# Changing a minibinder against 2-hydroxychromene-2-carboxylate isomerase

The target was 2-hydroxychromene-2-carboxylate isomerase from Streptomycetaceae.

Target sequence: MTVTIGVWFDFICPFSVMTRKVIRDTLDLTDPHVPVLHHPFEMHPDGIPATGKREYPDQVWERSVLPMAQRLGVAFPATPAPFLPDTGPALRGHHYAARHGLSDTYDARVFDAFFQEQQDIGDLAVLTHLAAQTGLDPGEFAAHLTSPADLARHRAAQEAARSVWGIHTAPTITIGRWRTEGVPDAGRLAEVLAHARTTDRRPTPPARARRQPAPARR

Starting binder sequence: NELQEFFSKLNDKQLGELNYALRFMIRIASQEKQISESDEEREELQEKLEILKEINDELYIHLKRKRQ

The two are predicted to dock like this:
């Protein structure tokens, strides 16, 4: 029985960055080879609000983001980015990068480009350049981002995240039937991983119904 | 239902702002619950999250219907 950590994330989410660090640090001390599956999740799947607001107001950045980042050893600028990009293209790029075994490198570069360098990660030319820096072929990457089939796949995955998996926010972390929203506590994460390994050893009768949250539909 | 009827009276810009606000509130409340040291506060935040998610689920259904 293999334990796998699922993480729904978006590139504009600083708590998604911190969650990756907490998970990696926890795994390095306990079970370094546990797979982590990162699932693209658009925080704004229906588009950016007309007001063009930042994702995090200055007060939230100063009181919630920066203090937590400091405790976890994650660096962010003193102020949040002054814009909110369309993250769909970057998240579709993650899918392409994952097929080439480069999603960790790609994701790290894109997070830095947005948070540290304030680059518009919604721009195809920007993303193509970032992808090339990580070893991906820029022509194939750009072709992937203009593929109607990939757009359809991405949109279906975003709908499934909501209607099948019951994901409401990023980050959302899953380990088997356990889930939590927000940056996980390292101690609790370690406990859940240890428990999942011991309980998953025993066979259970097959079940036809999945243990997913009910669809968002009523 | 009353929520669906209310949403039907809103234009696309109003629905977008409402959706943004609900998702933001859910995200912040989730993070607050995660770091809370009080069982009472965590329970209160859980109740808040359940309400917000119920409203957001109804809005999701409404927005999905509009795309069809």
């Amino acid at each position: 029985m293999t334990v796998t950590i699922g993480v729904w994330f978006d590139f504009i989410c600083p708590f998604s960055v911190m969650t990756r660090k907490v998970i990696r640090d926890t795994l390095d001390l306990t079970d370094p080879h546990v797979p982590v599956l990162h699932h693209p999740f658009e925080m704004h799947p229906d588009g950016i609000p007309a007001t063009g607001k930042r994702e995090y107001p200055d007060q939230v950045w100063e009181r919630s983001v920066l203090p937590m980042a400091q405790r976890l050893g994650v660096a962010f600028p003193a102020t949040p980015a002054p814009f909110l990009p369309d993250t769909g293209p970057a998240l579709r790029g993650h899918h392409y990068a994952a097929r080439h075994g480069l999603s960790d490198t790609y994701d790290a570069r894109v997070f830095d480009a947005f948070f540290q360098e304030q680059q518009d990660i919604g721009d195809l030319a920007v993303l193509t350049h970032l992808a090339a820096q990580t070893g991906l072929d820029p022509g194939e990457f750009a072709a992937h981002l203009t593929s109607p089939a990939d757009l359809a796949r991405h949109r279906a995955a975003q709908e499934a995240a909501r209607s099948v998996w019951g994901i409401h926010t990023a980050p959302t972390i899953t380990i088997g039937r356990w889930r939590t929203e927000g940056v996980p506590d390292a101690g609790r994460l370690a406990e859940v991983l240890a428990h999942a390994r011991t309980t998953d050893r025993r066979p259970t009768p097959p079940a036809r119904a999945r243990r997913q949250p009910a669809p968002a539909r009523r | 239902n009353e929520l669906q009827e209310f949403f039907s009276k809103l234009n696309d810009k109003q629905l977008g702002e409402l959706n943004y606000a609900l998702r933001f509130m859910i995200r912040i409340a989730s993070q607050e619950k995660q770091i809370s040291e009080s069982d009472e506060e965590r329970e209160e935040l859980q109740e808040k999250l359940e309400i917000l998610k119920e409203i957001n689920d109804e809005l999701y259904i409404h927005l999905k219907r509009k795309r069809q």

All structures and effects on binding were computed with a structure prediction model, and none was measured.

## Design 1

Arg27→Lys and Leu63→Ala lowered predicted affinity relative to the starting binder, which remained the reference. Arg27 had rested against target Met43, formed a salt bridge with Glu55 and hydrogen-bonded to Tyr56. The shorter lysine kept only the hydrogen bond, so positive charge alone seemed insufficient. Ala63 traded a glancing contact with target Asp46 for packing against Gly47 and Ile48, and may also have contributed.

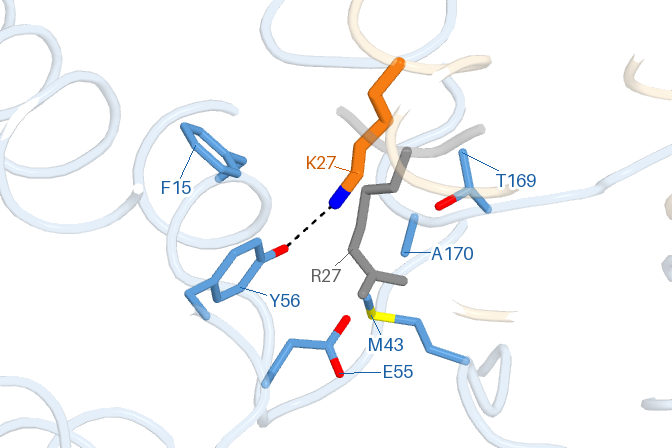
Arg27→Lys near target Met43, Glu55 and Tyr56, with the old side chain gray, the new one orange and target residues blue. The close-ups each come from a single predicted structure, whose polar contacts are dashed; the discussion ignores those that don't recur across predictions.

## Design 2

Glu17→Asp and Ile26→Leu were disfavored by the calculation and dropped. Asp17 lost glutamate's faint contacts with target Pro49, Thr51 and Lys53. Ile26 had packed against target Thr169, whereas leucine only grazed His168. The binder also shifted, rearranging the contacts of its Tyr20, Arg23 and Phe24, so the loss could not be traced to one site.

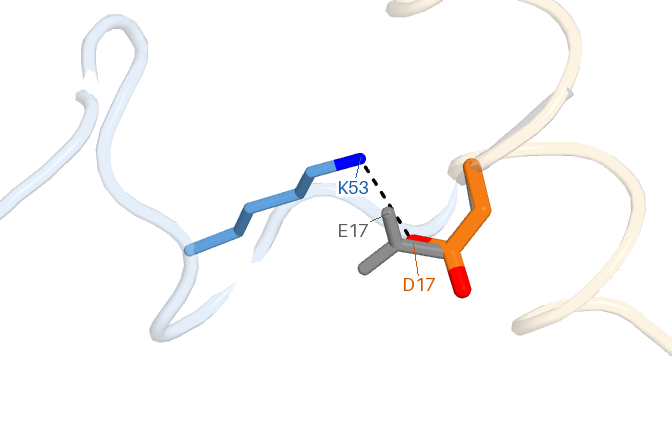
Glu17→Asp near target Lys53, with the old binder superimposed on the new pose.

## Design 3

Gly16→Lys and Tyr20→Phe brought a predicted gain, and this design became the reference. Lysine supplied a side chain that lay against target Pro49, where glycine had made no lasting contact. Phe20 gave up tyrosine's hydrogen bond to the backbone of target Arg54, but kept His44 and Pro49 and added Leu84. Binder Leu63 also settled against target Asp46. Better nonpolar packing plausibly outweighed the lost bond, though neither change was tested alone.

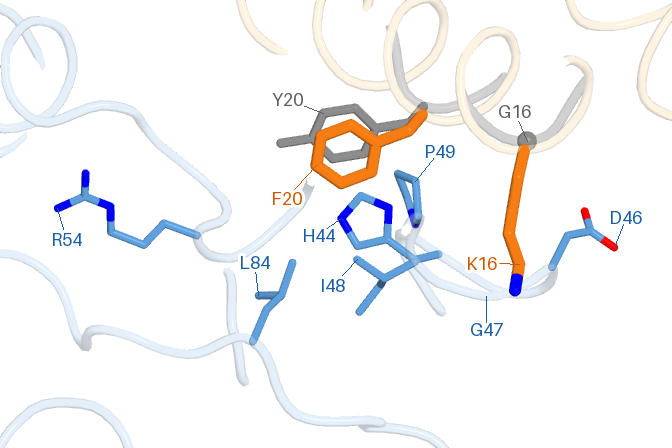
Tyr20→Phe and Gly16→Lys with target His44, Pro49, Arg54 and Leu84.

## Design 4

Ile26→Gln and Gln31→Ile caused a large predicted loss and were discarded. Gln26 left target Thr169 and scarcely reached His168. Ile31 still touched target Phe15, but exchanged Met68 for Tyr56, and its nonpolar side chain could not retain the hydrogen bond to the Val183 backbone. Bonds from binder Arg27 to target Tyr56 and binder Ser30 to target Glu181 also disappeared, suggesting a disturbance along the helix.

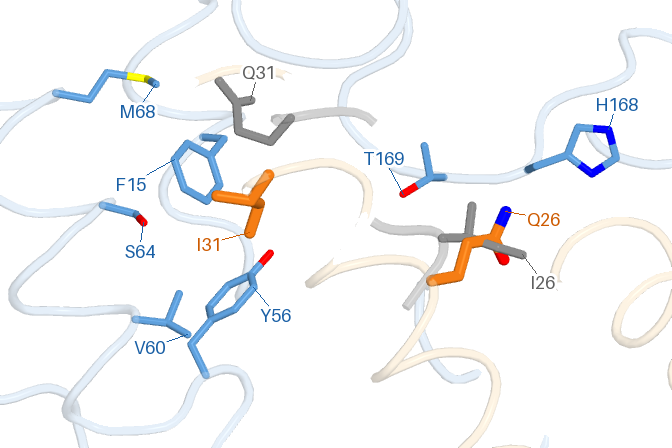
Gln31→Ile and Ile26→Gln with target Phe15, Tyr56, Met68, His168 and Thr169.

## Design 5

With Lys13→Glu and Arg23→Val, predicted affinity was higher, and both changes entered the reference. Unlike lysine, Glu13 engaged the target, packing against Pro49 and hydrogen-bonding to the Ala50 backbone. Arg23 had bonded to the backbone of target Glu42 and Met43, but had also placed a positive charge near target Arg162. Valine simply rested against target His44. Relief of charge repulsion, the new loop contact, or both could explain the gain.

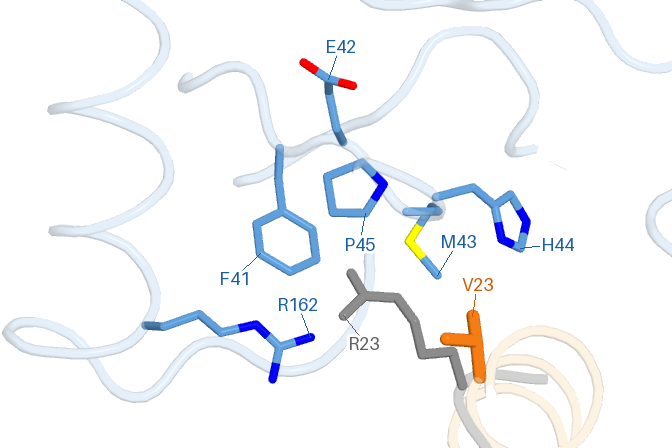
Arg23→Val with target Glu42, Met43, His44 and Arg162.

## Design 6

Lys16→Phe and Ser30→Asp were predicted to be very harmful, so the reference stood. The binder could not be placed reliably, leaving no new contacts to interpret. Previously, Lys16 had touched target Pro49, and Ser30 had hydrogen-bonded to target Glu181. An aspartate beside that glutamate might have been repelled, but the bulky phenylalanine could not be excluded as a cause.

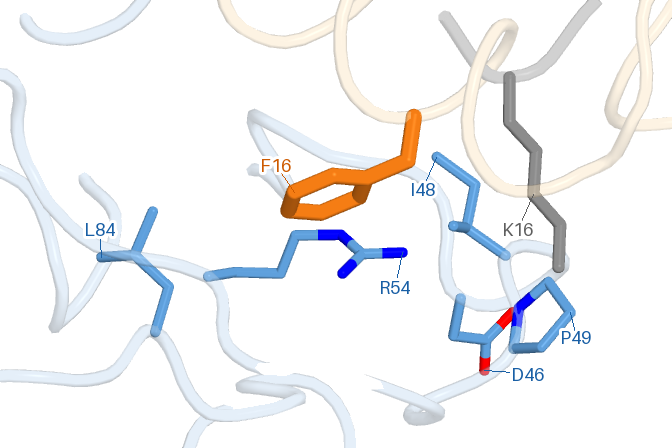
Lys16→Phe with target Ile48, Pro49 and Leu84.

## Design 7

The calculation strongly disfavored Glu13→Val with Gln34→His, and neither was kept. Valine lost the hold on target Pro49 and Ala50, and binder Lys16 also left that proline. His34 retained hydrogen bonds to target Thr180 and the Val183 backbone, but replaced backbone bonds to Glu181 and Gly182 with one to Asp185. A rigid ring may have fitted this stretch less well than a flexible amide, although both ends of the helix had changed at once.

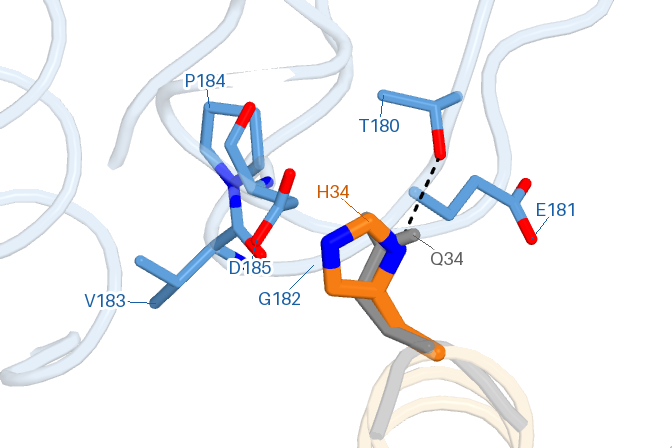
Gln34→His beside the target segment from Thr180 to Asp185.

## Design 8

Asn19→His and Leu63→Lys left predicted affinity about the same, and the reference was retained. His19 made a new contact with target Pro45, and Lys63 added a salt bridge to target Asp46. Meanwhile, binder Asn56 rearranged its bonds, and binder Asp57 and Tyr60 lost packing against target His168 and Glu159, respectively. These gains and losses may have cancelled out.

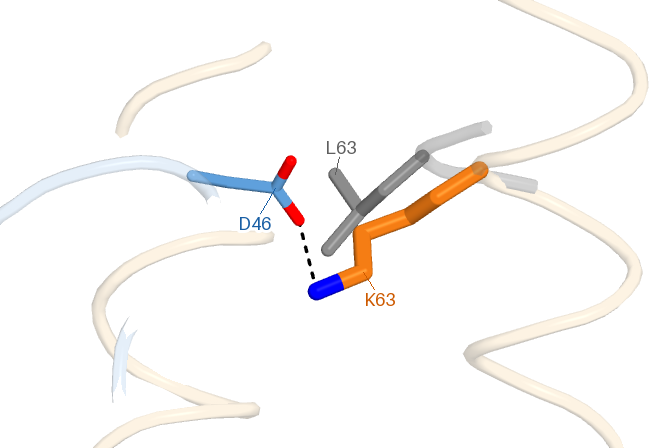
Leu63→Lys beside target Asp46.

## Design 9

Glu17→Phe and Ile26→Leu were predicted to be harmless but offered no advantage, and were not adopted. Phe17 stayed against target Pro49 without glutamate's hydrogen bond to Thr51. Leu26 again lost target Thr169, and binder Ser30 and Gln34 shed hydrogen bonds. The contacts did not explain this tolerance, but the result cautioned against blaming Design 2 on leucine alone.

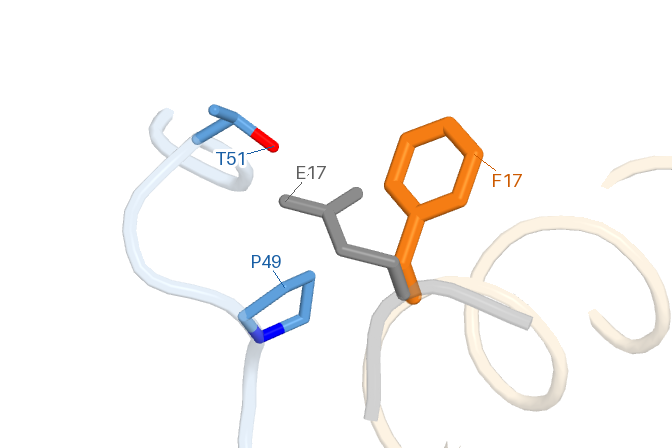
Glu17→Phe with target Pro49 and Thr51.

## Design 10

Predicted affinity was lower with Glu17→Ile and Gln31→Phe, which were set aside. Ile17 kept target Pro49 and lost the Thr51 bond, much as the tolerated Phe17 had, so position 31 was the likelier cause. There, phenylalanine lay against target Phe15, Ser64 and Met68 but could not bond to the Val183 backbone. Nearby binder Gln34 also lost its bonds to target Thr180 and Glu181.

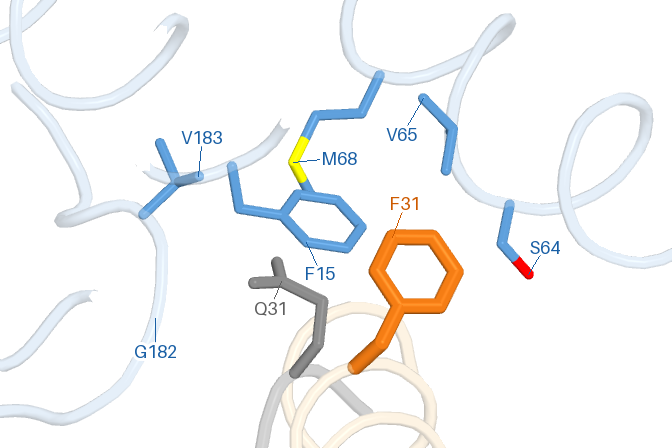
Gln31→Phe with target Phe15, Ser64, Met68 and Val183.

## Design 11

Glu43→Lys and Tyr60→Arg gave a predicted loss, leaving the reference unchanged. Position 43 had no stable target contact in either form. Tyr60 had hydrogen-bonded to target Glu159 and packed against it and Arg162. Arginine found a salt bridge with target Asp46 but brought like charge close to Arg162, which lost its bonds to binder Asn56 and Asp57. That disruption probably cost more than the new bridge supplied.

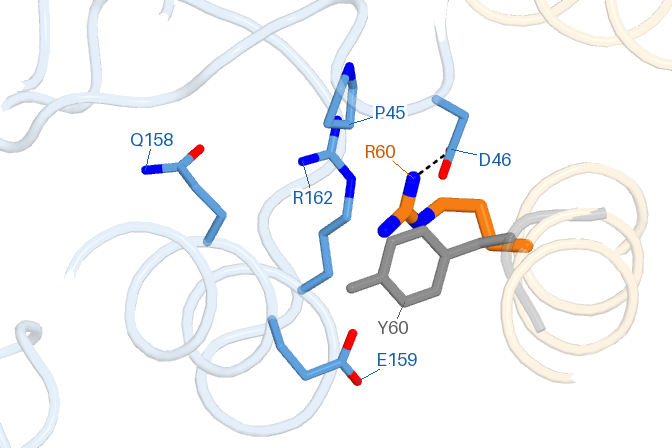
Tyr60→Arg with target Asp46, Glu159 and Arg162.

## Design 12

Lys53→Leu and Tyr60→Trp made predicted affinity much lower and were rejected. Leu53 still touched target His168 but lacked the charge for a salt bridge with Glu181. Trp60 preserved packing against target Glu159 and Arg162 but lost the hydrogen bond to Glu159. Binder Ile26, Ser30 and Gln34 lost contacts too. Packing apparently could not replace the polar interactions at one or both sites.

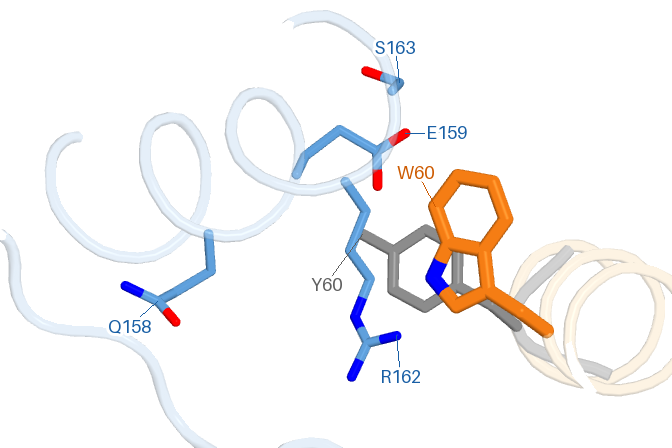
Tyr60→Trp with target Glu159 and Arg162.

## Design 13

Phe20→Met and Gln31→Trp were heavily disfavored by the calculation and went no further. Methionine held target His44 and Pro49 but lost Ile48 and Leu84, which the ring had covered. Trp31 touched only target Met68, giving up Phe15 and the Val183 backbone bond. As in Design 10, binder Gln34 lost bonds to target Thr180 and Glu181, suggesting that a large ring at position 31 unsettled its neighbor.

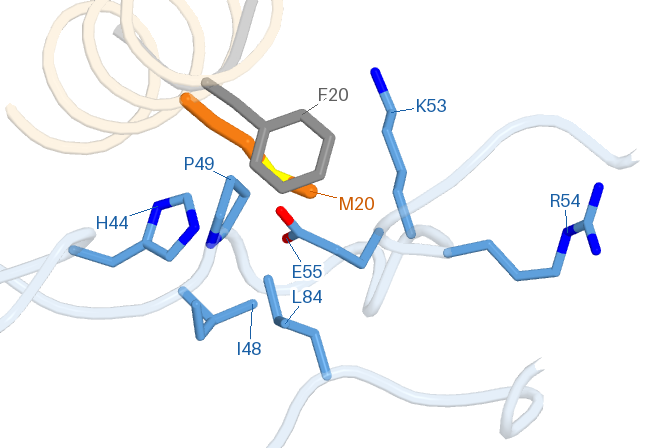
Phe20→Met with target His44, Ile48, Pro49 and Leu84.

## Design 14

Glu43→Met and Glu44→Lys were predicted to be neutral, and the reference stayed in place. Neither position, both on the binder's third helix, made steady contact with the target before or after. That probably explained why even a charge reversal mattered so little.

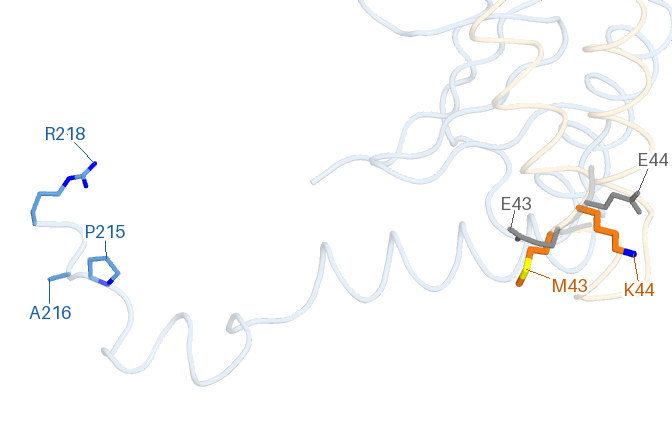
Glu43→Met and Glu44→Lys with target Pro215, Ala216 and Arg218.

## Design 15

Glu41→Asp and Gln46→Phe produced no clear predicted gain or loss and were not carried forward. Old and new side chains alike lacked persistent target contacts, so the added aromatic ring apparently had no partner to pack against.

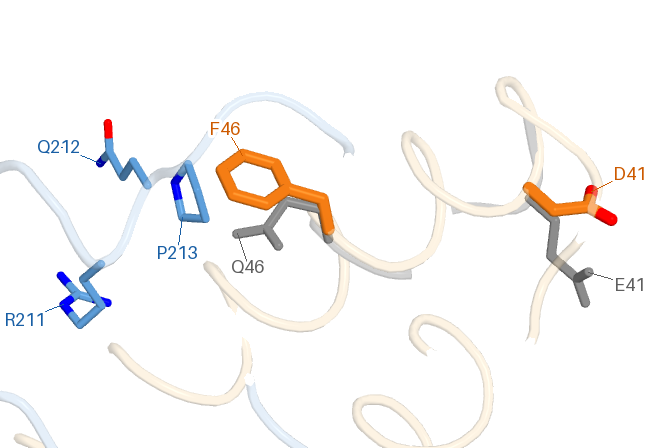
Gln46→Phe and Glu41→Asp with target Arg211, Gln212 and Pro213.

## Design 16

The calculation was indifferent to Glu40→Leu and Glu43→Asp, so the reference held. One change removed a charge and the other shortened an acidic side chain, but neither site engaged the target consistently. Tolerance at position 43, here and in Design 14, pointed toward Tyr60→Arg as the likelier problem in Design 11.

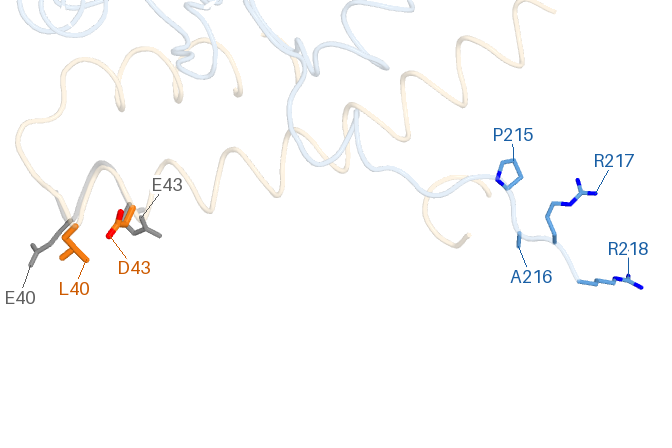
Glu43→Asp and Glu40→Leu with the target segment from Pro215 to Arg218.

## Design 17

With Val23→Tyr and Glu47→Trp, predicted affinity was essentially unchanged, and the reference was kept. Position 47 stayed out of steady contact. Tyr23 retained target His44, reached Met43 and Thr169, and hydrogen-bonded to the Ala170 backbone. However, binder Arg27 exchanged packing against target Met43 and Glu55 for contacts with Phe15, Thr169 and Ala170, while binder Phe24 left target Pro57. The larger residue seemed mainly to redistribute contacts.

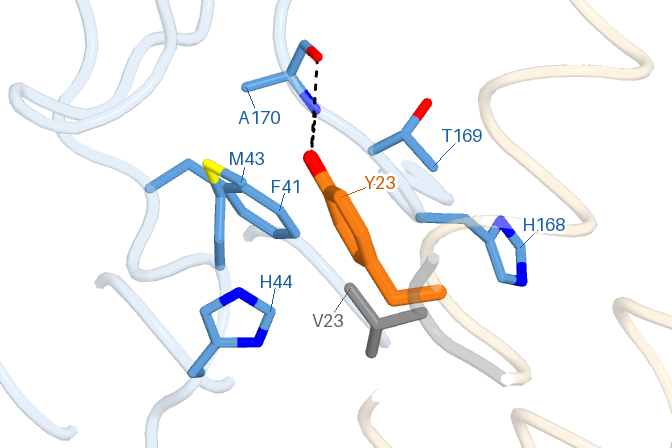
Val23→Tyr with target Met43, His44, Thr169 and Ala170.

## What the predictions favored

Design 5 was the best overall, carrying Lys13→Glu, Gly16→Lys, Tyr20→Phe and Arg23→Val. Its interface was confidently modelled, and its predicted affinity was higher than the starting binder's.

Final binder sequence: NELQEFFSKLNDEQLKELNFALVFMIRIASQEKQISESDEEREELQEKLEILKEINDELYIHLKRKRQ

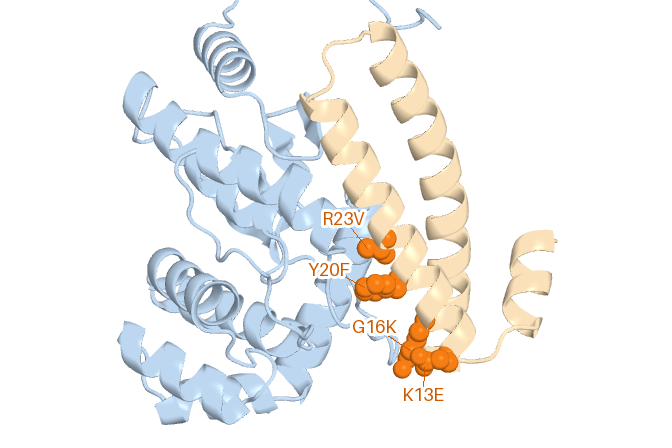
The final complex, with the target pale blue, the binder pale orange and side chains that differ from the start as orange spheres.

The binder's second helix carried most of the interface. Against the target loop from His44 to Thr51, the predictions favored Glu13 for a backbone hydrogen bond, Lys16 for packing, a nonpolar ring at 20 and an uncharged residue at 23. Farther along, binder Phe24, Ile26 and Ile28 supplied nonpolar packing, and Arg27 paired with target Glu55. Neutral hydrogen-bonding side chains, Ser30, Gln31 and Gln34, suited the target stretch from Thr180 to Val183.

On the third helix, the predictions favored complementary polar partners: binder Lys53 with target Glu181, binder Asn56 and Asp57 with target Arg162, and binder Tyr60 with target Glu159. Binder Lys64 and Arg67, never varied, formed salt bridges to target Glu159 and Asp46, respectively.

Because changes came in pairs, these preferences remained inferences. Changes confined to binder positions 40 to 47 offered no predicted benefit. The calculations argued against hydrophobic replacements for Gln31, against sacrificing the polar bonds at binder positions 53 and 60, and against placing positive charge beside target Arg162 or, more tentatively, negative charge beside target Glu181.